The target is a barstar (barnase inhibitor) domain-containing protein from Hyphomicrobiales. The site is a mostly helical surface where aromatic and aliphatic side chains lie among many acidic residues and a few arginines, with a charged loop alongside.

Target sequence: MPGDRSRSDPSGFRYEADLTGRVNGKSFYWRVPGDIRARQELFAAFSGSLWFPRDGELDWDALFERLCDLDWMADRKVVLVHDALPRLPDEELRVYLTVLRDAVRWWRFDEPHELEVVFPETERERIERLLAPVEDQP

The binder is a helical miniprotein of 72 residues that starts as: SAERIRRYLERRQERVFSEDPELAPHRDYWMGRVAAAKAAGAGEEAYFRLGADFRRFVREFRAERDRRNGLQ

Co-folded model of the target and the binder:
């Protein structure tokens, strides 16, 4: 890519035009269900698919903590692939994206795990808008 | 945003020290580093680096403890 230096999203997310060709058998690879319509469905999907330790109800803070821990997982690299954004209200979607962004950034310093979060290229602009600083945010 | 990341780091440290009493002697050092970063007006990057350093410390501490106890 000529001259297009790291205009990388501050989030550190990976964007792909074709999500079907990126499966790596040596990573833990999970496709987040595209038909999630509620926060509790999202939490249940994460907890079940990533085998989160059972120690209470999940909320956004607990999701973040689990994504920053991963001690129970044998795989070094964990890849979360989204075919589409979850069907959540924008307020909750913004929180979800913030949790993922912070978790990706949390791992970037050569830790025992790597966390990668993938979205479709078609969602880049919306994700960037949702994560952009809000000047009039109370 | 740095405040949000700092609060996450503080909550994680509190949980770790609460769940593993053998780490208690190290609590003041690690929580003190976070407090110092706050006093210095540190940005998000400082807290992400402190988080990484803390996780590495805990992992290494526990691995050494397990090796000494013959549980590897």

All structures and effects described here come from computation, and none has been measured in an experiment. Each candidate is made from, and compared with, the best design so far, called the template.

## Candidate 1: Met31Leu

Met31 sits in helix 2 of the binder and has no lasting contact with the target. With leucine in its place, the candidate ranks about the same. Leu31 also stays out of the interface, which probably explains why this exchange of hydrophobic side chains matters so little. The starting design remains the template.

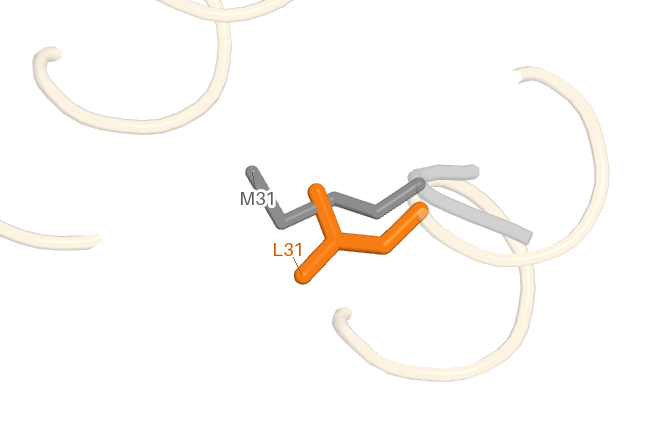
Met31Leu, with the old side chain in gray and the new one in orange; target residues, blue in close-ups, are too distant to appear here. The close-ups each come from a single predicted structure, whose polar contacts are dashed; only those that persist from model to model count as bonds in the text.

## Candidate 2: Glu45Tyr/Arg59Trp

Both substitutions put aromatic rings on binder helix 3. Glu45 only grazes target Arg108 and Phe109, while Arg59 forms a salt bridge with target Glu111 and rests against Pro112.

The pair is predicted to bind worse, and the binder can no longer be placed reliably on the target. Losing the positive charge opposite Glu111 is a plausible cause, but the effects of the substitutions cannot be separated. Neither is kept.

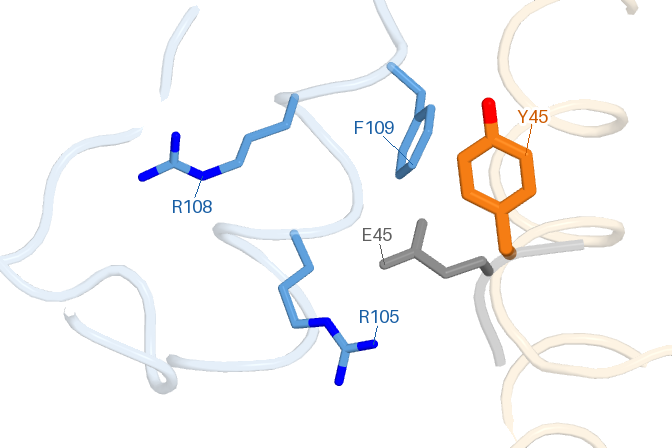
Glu45Tyr beside target Arg105, Arg108 and Phe109.

## Candidate 3: Phe48Leu

Phe48, in binder helix 3, lies against target Asp102, Arg105, Trp106 and Phe109. Replacing it with leucine is expected to enhance affinity.

Leu48 keeps these contacts except the one with Asp102. Helix 1 shifts its contacts too: binder Arg4 gains a salt bridge to target Asp61 and packing against Phe64, and binder Ile5 reaches target Trp106, although binder Arg12 loses its hydrogen bond to the backbone of target Cys68. The smaller side chain may let both helices settle more comfortably on the site. This candidate becomes the template.

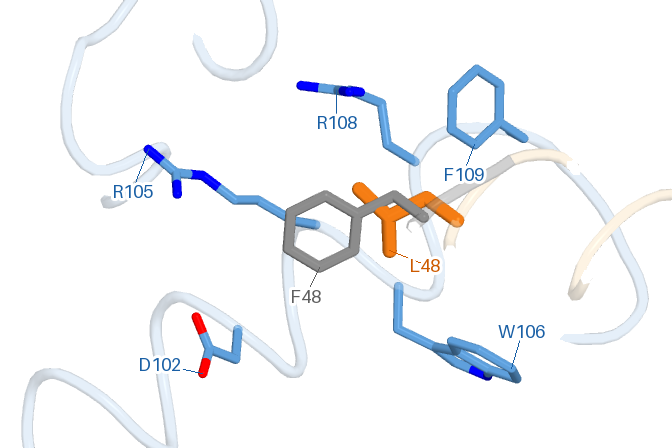
Phe48Leu with target Asp102, Arg105, Trp106 and Phe109.

## Candidate 4: Tyr8His/Leu48Phe

In the template, Tyr8 of binder helix 1 contacts target Phe64, Glu65, Cys68 and Trp106 and hydrogen-bonds to Asp69. Binder Leu48, here returned to phenylalanine, touches target Arg105, Trp106 and Phe109. The candidate ranks lower.

His8 no longer reaches Cys68 or Asp69, Phe48 trades Phe109 for Asp102, and binder Arg7 loses a salt bridge with target Asp61. Undoing the previous gain could account for the result by itself, so the cost of the smaller, more polar histidine is uncertain. The template is unchanged.

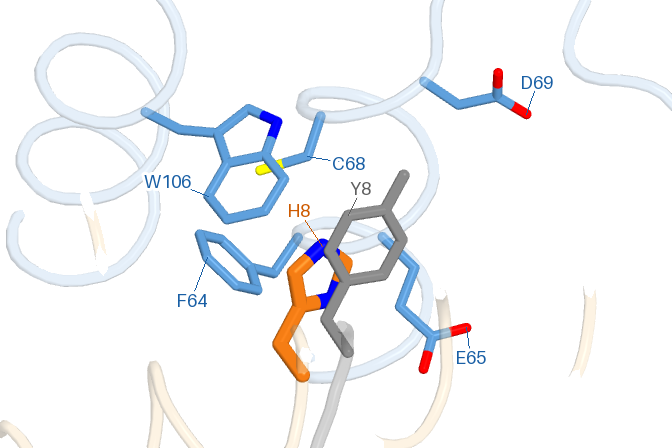
Tyr8His among target Phe64, Glu65, Cys68, Asp69 and Trp106.

## Candidate 5: Arg4Tyr

Arg4, near the start of binder helix 1, pairs with target Asp61 and Asp102 and lies along Phe64 and Val99. The tyrosine variant is far inferior by the score.

Its model gives no dependable binding arrangement. Arginine probably suits this spot because its long chain can cover hydrophobic surface while its charged tip meets the carboxylates. Tyrosine could offer packing but has no positive charge. Arg4 stays.

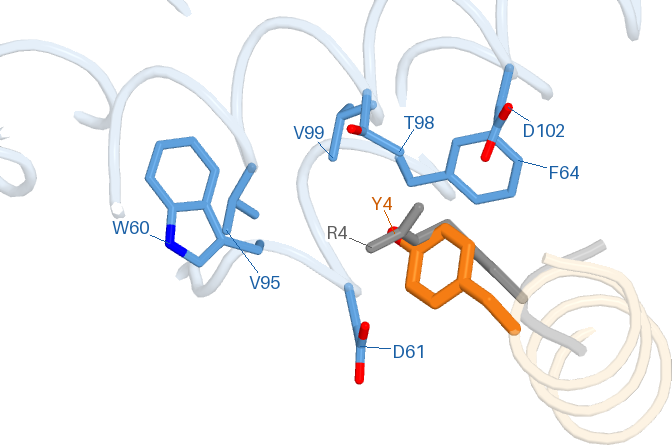
Arg4Tyr with nearby target residues, including Asp61, Phe64, Val99 and Asp102.

## Candidate 6: Arg12Gln/Glu45Arg

Arg12 in binder helix 1 forms a salt bridge with target Asp69, and Glu45 in binder helix 3 forms one with target Arg108. Together, the substitutions are expected to reduce affinity.

Gln12 only brushes target Trp106, and Arg45 hardly reaches Phe109. Binder Tyr8 and Arg15 also lose their polar links to Asp69, and binder Arg55 loses its hydrogen bond to the Trp106 backbone. Reversing a charge near Arg108 may be unfavorable, though either substitution could be responsible. Both are dropped.

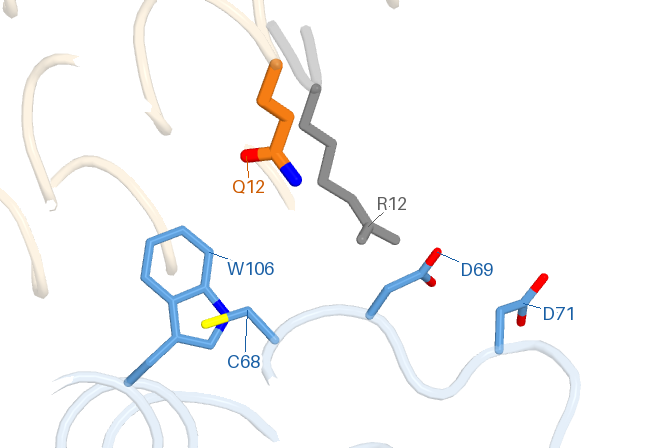
Arg12Gln near target Cys68, Asp69, Asp71 and Trp106.

## Candidate 7: Glu45Asp

This substitution shortens the binder's acidic partner for target Arg108. Predicted binding is essentially unchanged. Asp45 still makes the salt bridge, which suggests that either length of side chain can serve at this position. Binder Tyr8 loses its hydrogen bond to target Asp69 with no evident net cost. The template keeps Glu45.

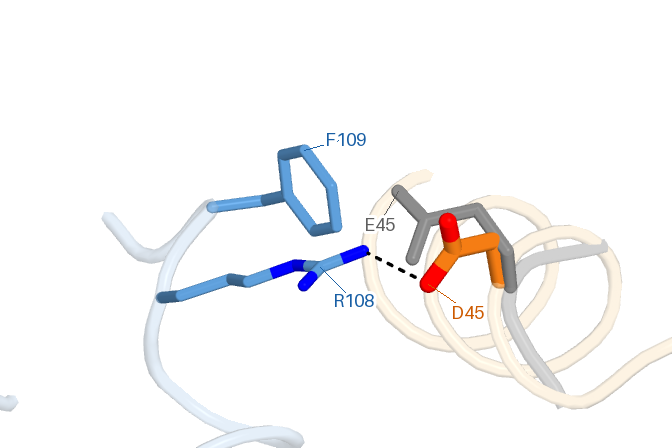
Glu45Asp next to target Arg108 and Phe109.

## Candidate 8: Arg12Leu

Binder Arg12, the salt-bridge partner of target Asp69, now changes alone and to a hydrophobic residue. The candidate is predicted to bind better.

Leu12 gives up the salt bridge and leans on target Trp106, and the hydrogen bond from binder Tyr8 to Asp69 disappears. Covering the tryptophan appears to be worth more than the charge pair, as often happens when a salt bridge must compete with water. The polar glutamine tried earlier made little contact with Trp106, which fits this reading. Arg12Leu joins Phe48Leu in the template.

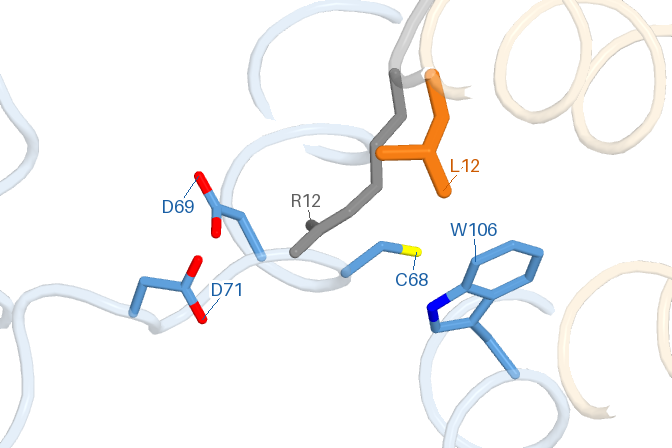
Arg12Leu with target Cys68, Asp69, Asp71 and Trp106.

## Candidate 9: Arg4Gln/Glu44Lys

Binder Arg4 bridges target Asp61 and Asp102 and touches Phe64. Glu44, in binder helix 3, pairs with target Arg101 and Arg105 but also lies near the like charge of Asp102. The double substitution ranks far lower.

The binder's placement becomes too uncertain to assign contacts. Gln4 removes a positive charge from an acidic patch, and Lys44 introduces one near the target's arginines, so either or both may spoil the electrostatic match. Neither is carried forward.

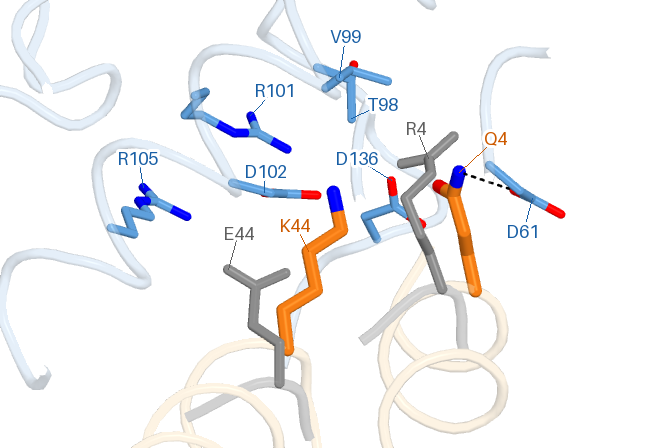
Arg4Gln/Glu44Lys with target residues including Asp61, Arg101, Asp102 and Arg105.

## Candidate 10: Tyr8Phe

This substitution removes the hydroxyl from binder Tyr8, which nestles among target Phe64, Glu65, Cys68 and Trp106. The result is roughly level with the template.

Phe8 touches the same residues, suggesting that the ring does most of the work. Other contacts rearrange without a net benefit. For example, binder Arg55 moves its backbone hydrogen bond from target Trp106 to Cys68, binder Arg56 pairs with target Glu111, and binder Leu12 leaves Trp106. Tyr8 is retained.

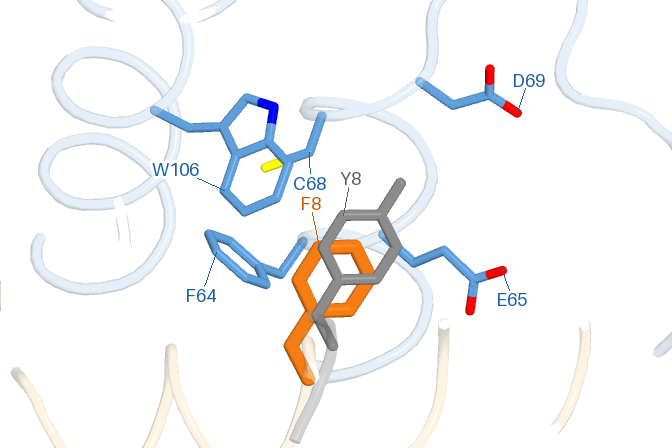
Tyr8Phe among target Phe64, Glu65, Cys68, Asp69 and Trp106.

## Candidate 11: Ile5Tyr

Ile5, in binder helix 1, sits against target Asp102 and Trp106. A tyrosine here is expected to leave affinity about where it is.

Tyr5 keeps those contacts, adds target Phe64 and hydrogen-bonds to the Asp102 backbone. Binder Tyr8 also gains a hydrogen bond to the backbone of target Cys68. However, binder Arg4 loses its salt bridge to target Asp61 and binder Leu12 comes off Trp106, so gains and losses may cancel. The template keeps Ile5.

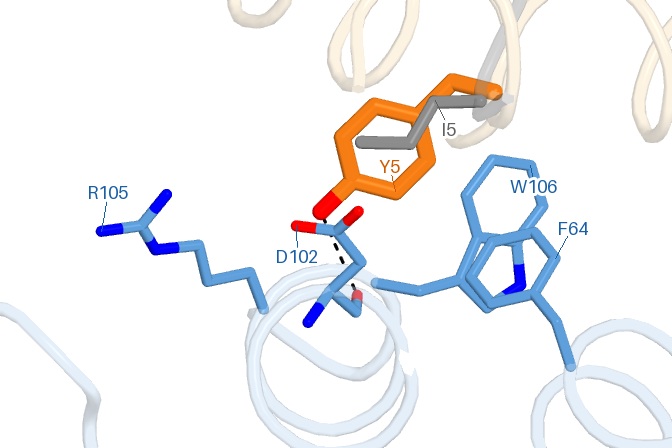
Ile5Tyr beside target Phe64, Asp102, Arg105 and Trp106.

## Candidate 12: Arg55Ile

Arg55, in binder helix 3, lies against target Trp106, hydrogen-bonds to its backbone and forms a salt bridge with Glu111. With isoleucine, the design is predicted to bind much worse.

Ile55 touches target Trp106 and Asp110 but can make neither polar interaction. Packing alone seems insufficient where the target presents a backbone carbonyl and an acidic loop. The substitution is discarded.

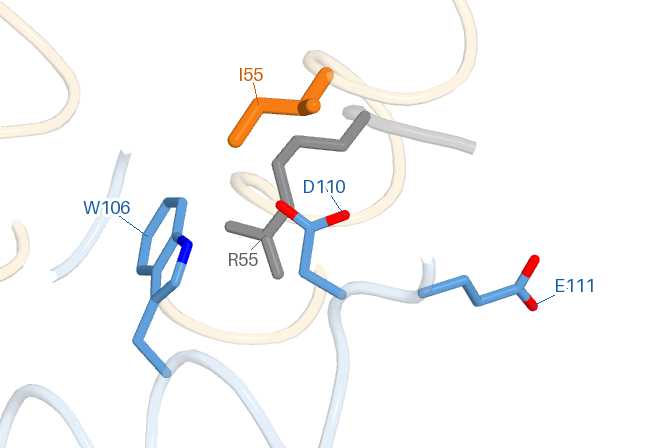
Arg55Ile with target Trp106, Asp110 and Glu111.

## Candidate 13: Arg4Ile/Arg59Val

Branched hydrophobic residues replace binder Arg4, which engages target Asp61, Asp102 and Phe64, and binder Arg59, which meets target Glu111 and Pro112. This is expected to reduce affinity sharply.

No trustworthy arrangement of the complex emerges, plausibly because each contacting helix loses a charged anchor. Every candidate lacking Arg4 has fallen far, so the share due to Val59 is unknown. Both arginines stay.

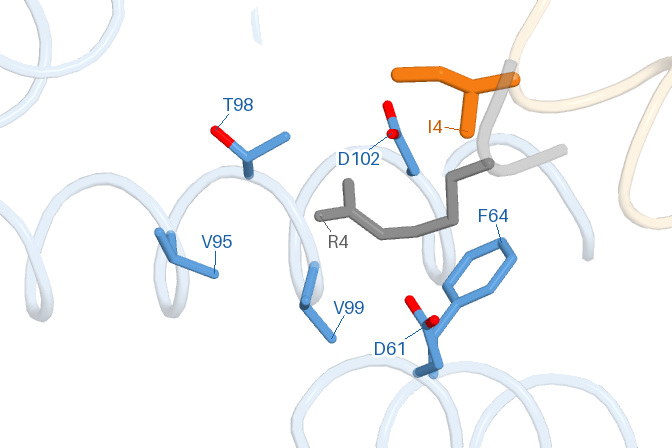
Arg4Ile with target residues including Asp61, Phe64, Val99 and Asp102.

## Candidate 14: Ile5Lys

Lysine brings a positive charge to the spot where binder Ile5 contacts target Asp102 and Trp106. The candidate ranks far lower than the template.

The model does not settle on a reliable interface, so no new contacts can explain the drop. Since isoleucine and tyrosine are both accepted, the position probably needs nonpolar bulk against Trp106 more than a counter-charge for Asp102. Ile5 remains.

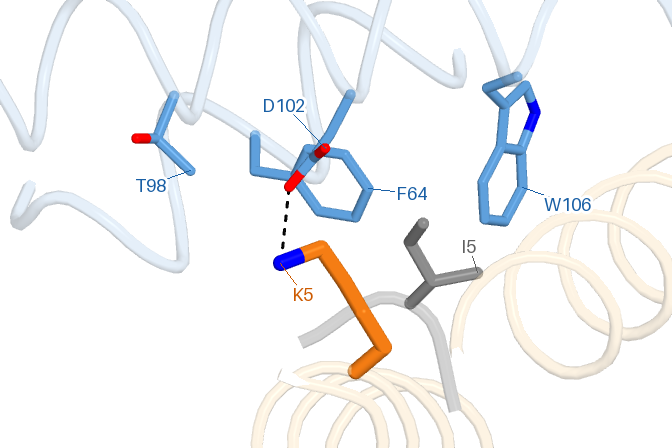
Ile5Lys near target Phe64, Thr98, Asp102 and Trp106.

## Candidate 15: Glu44Gly/Arg55Lys

Binder Glu44 pairs with target Arg101 and Arg105 while sitting close to acidic Asp102. Binder Arg55 engages target Trp106, including its backbone, and Glu111. The candidate carrying both substitutions is superior by the score.

Gly44 has no stable target contact. Lys55 preserves the packing, backbone hydrogen bond and salt bridge, and also lies against Glu111. Elsewhere, binder Arg4 gains packing with target Asp61 and Val99 but loses its salt bridge to Asp102, and binder Ala52 meets target Arg108. Binder Ile5 and Arg49 lose touch with target Trp106 and Phe109, respectively.

Relief of repulsion near Asp102 or a better fit of lysine could explain the gain, but neither substitution is tested alone. Both enter the template.

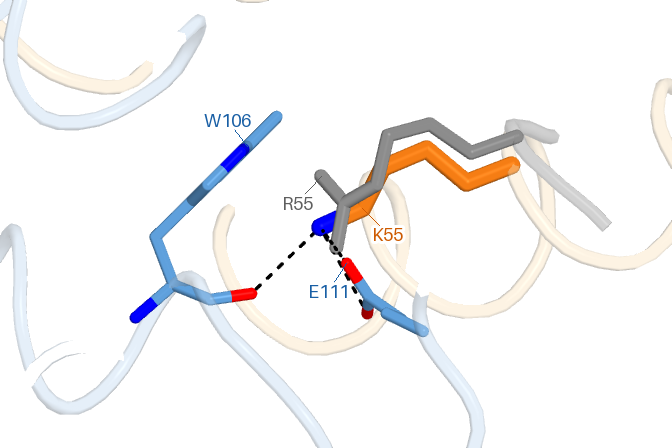
Arg55Lys with target Trp106 and Glu111.

## Candidate 16: Tyr8Arg

Arginine replaces the binder ring that rests on target Phe64, Glu65, Cys68 and Trp106. The variant is predicted to bind far worse.

The contacts do not explain this. Arg8 keeps the same neighbors and adds a salt bridge to Glu65 and a hydrogen bond to the Cys68 backbone, while binder Leu9 gains contact with Trp106. One possibility is that removing a flexible, charged side chain from water costs more than these interactions return. Tyr8 stays.

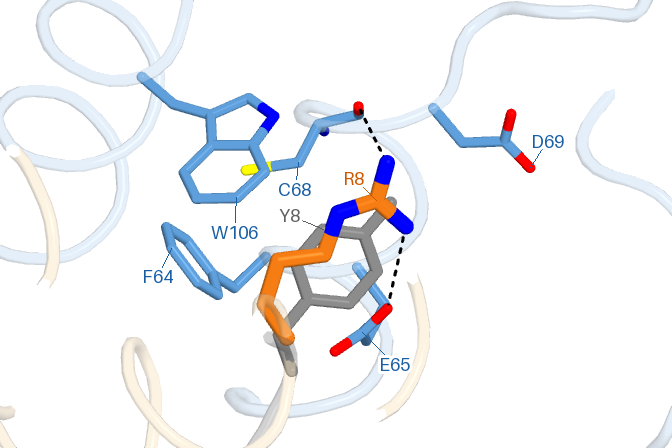
Tyr8Arg among target Phe64, Glu65, Cys68, Asp69 and Trp106.

## The final design and what the predictions favor

The best design is candidate 15, which carries Arg12Leu/Glu44Gly/Phe48Leu/Arg55Lys. It ranks far higher than the starting design, and its interface is predicted with confidence.

Final sequence: SAERIRRYLERLQERVFSEDPELAPHRDYWMGRVAAAKAAGAGGEAYLRLGADFKRFVREFRAERDRRNGLQ

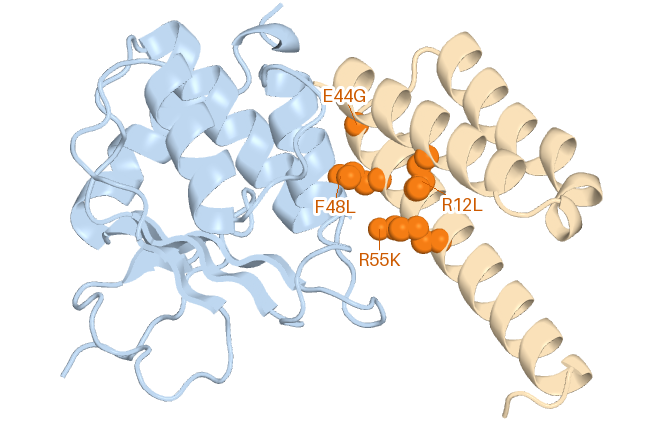
The final complex, with the target in pale blue, the binder in pale orange and the side chains that differ from the start as orange spheres.

The predictions favor a binder whose helices 1 and 3 cover target Phe64 and Trp106 with uncharged side chains. On the binder, this means tyrosine or phenylalanine at position 8, isoleucine or tyrosine at 5, and leucine at 12 and 48.

Around that center, they favor positive charges facing the target's acids. Binder Arg4 and Arg7 meet target Asp61, while binder Arg11, Arg15 and Arg59 meet target Glu65, Asp69 and Asp110, respectively, although only Arg4 is tested alone. Binder position 55 calls for lysine or arginine, able to reach both the Trp106 backbone and Glu111. Either acid serves at binder position 45, opposite the target's arginines, whereas the acid at 44 is dispensable, at least alongside Lys55.

The changes to avoid are removing the positive charge at binder position 4 or 55 and introducing one at position 5 or 8, even with a target carboxylate within reach.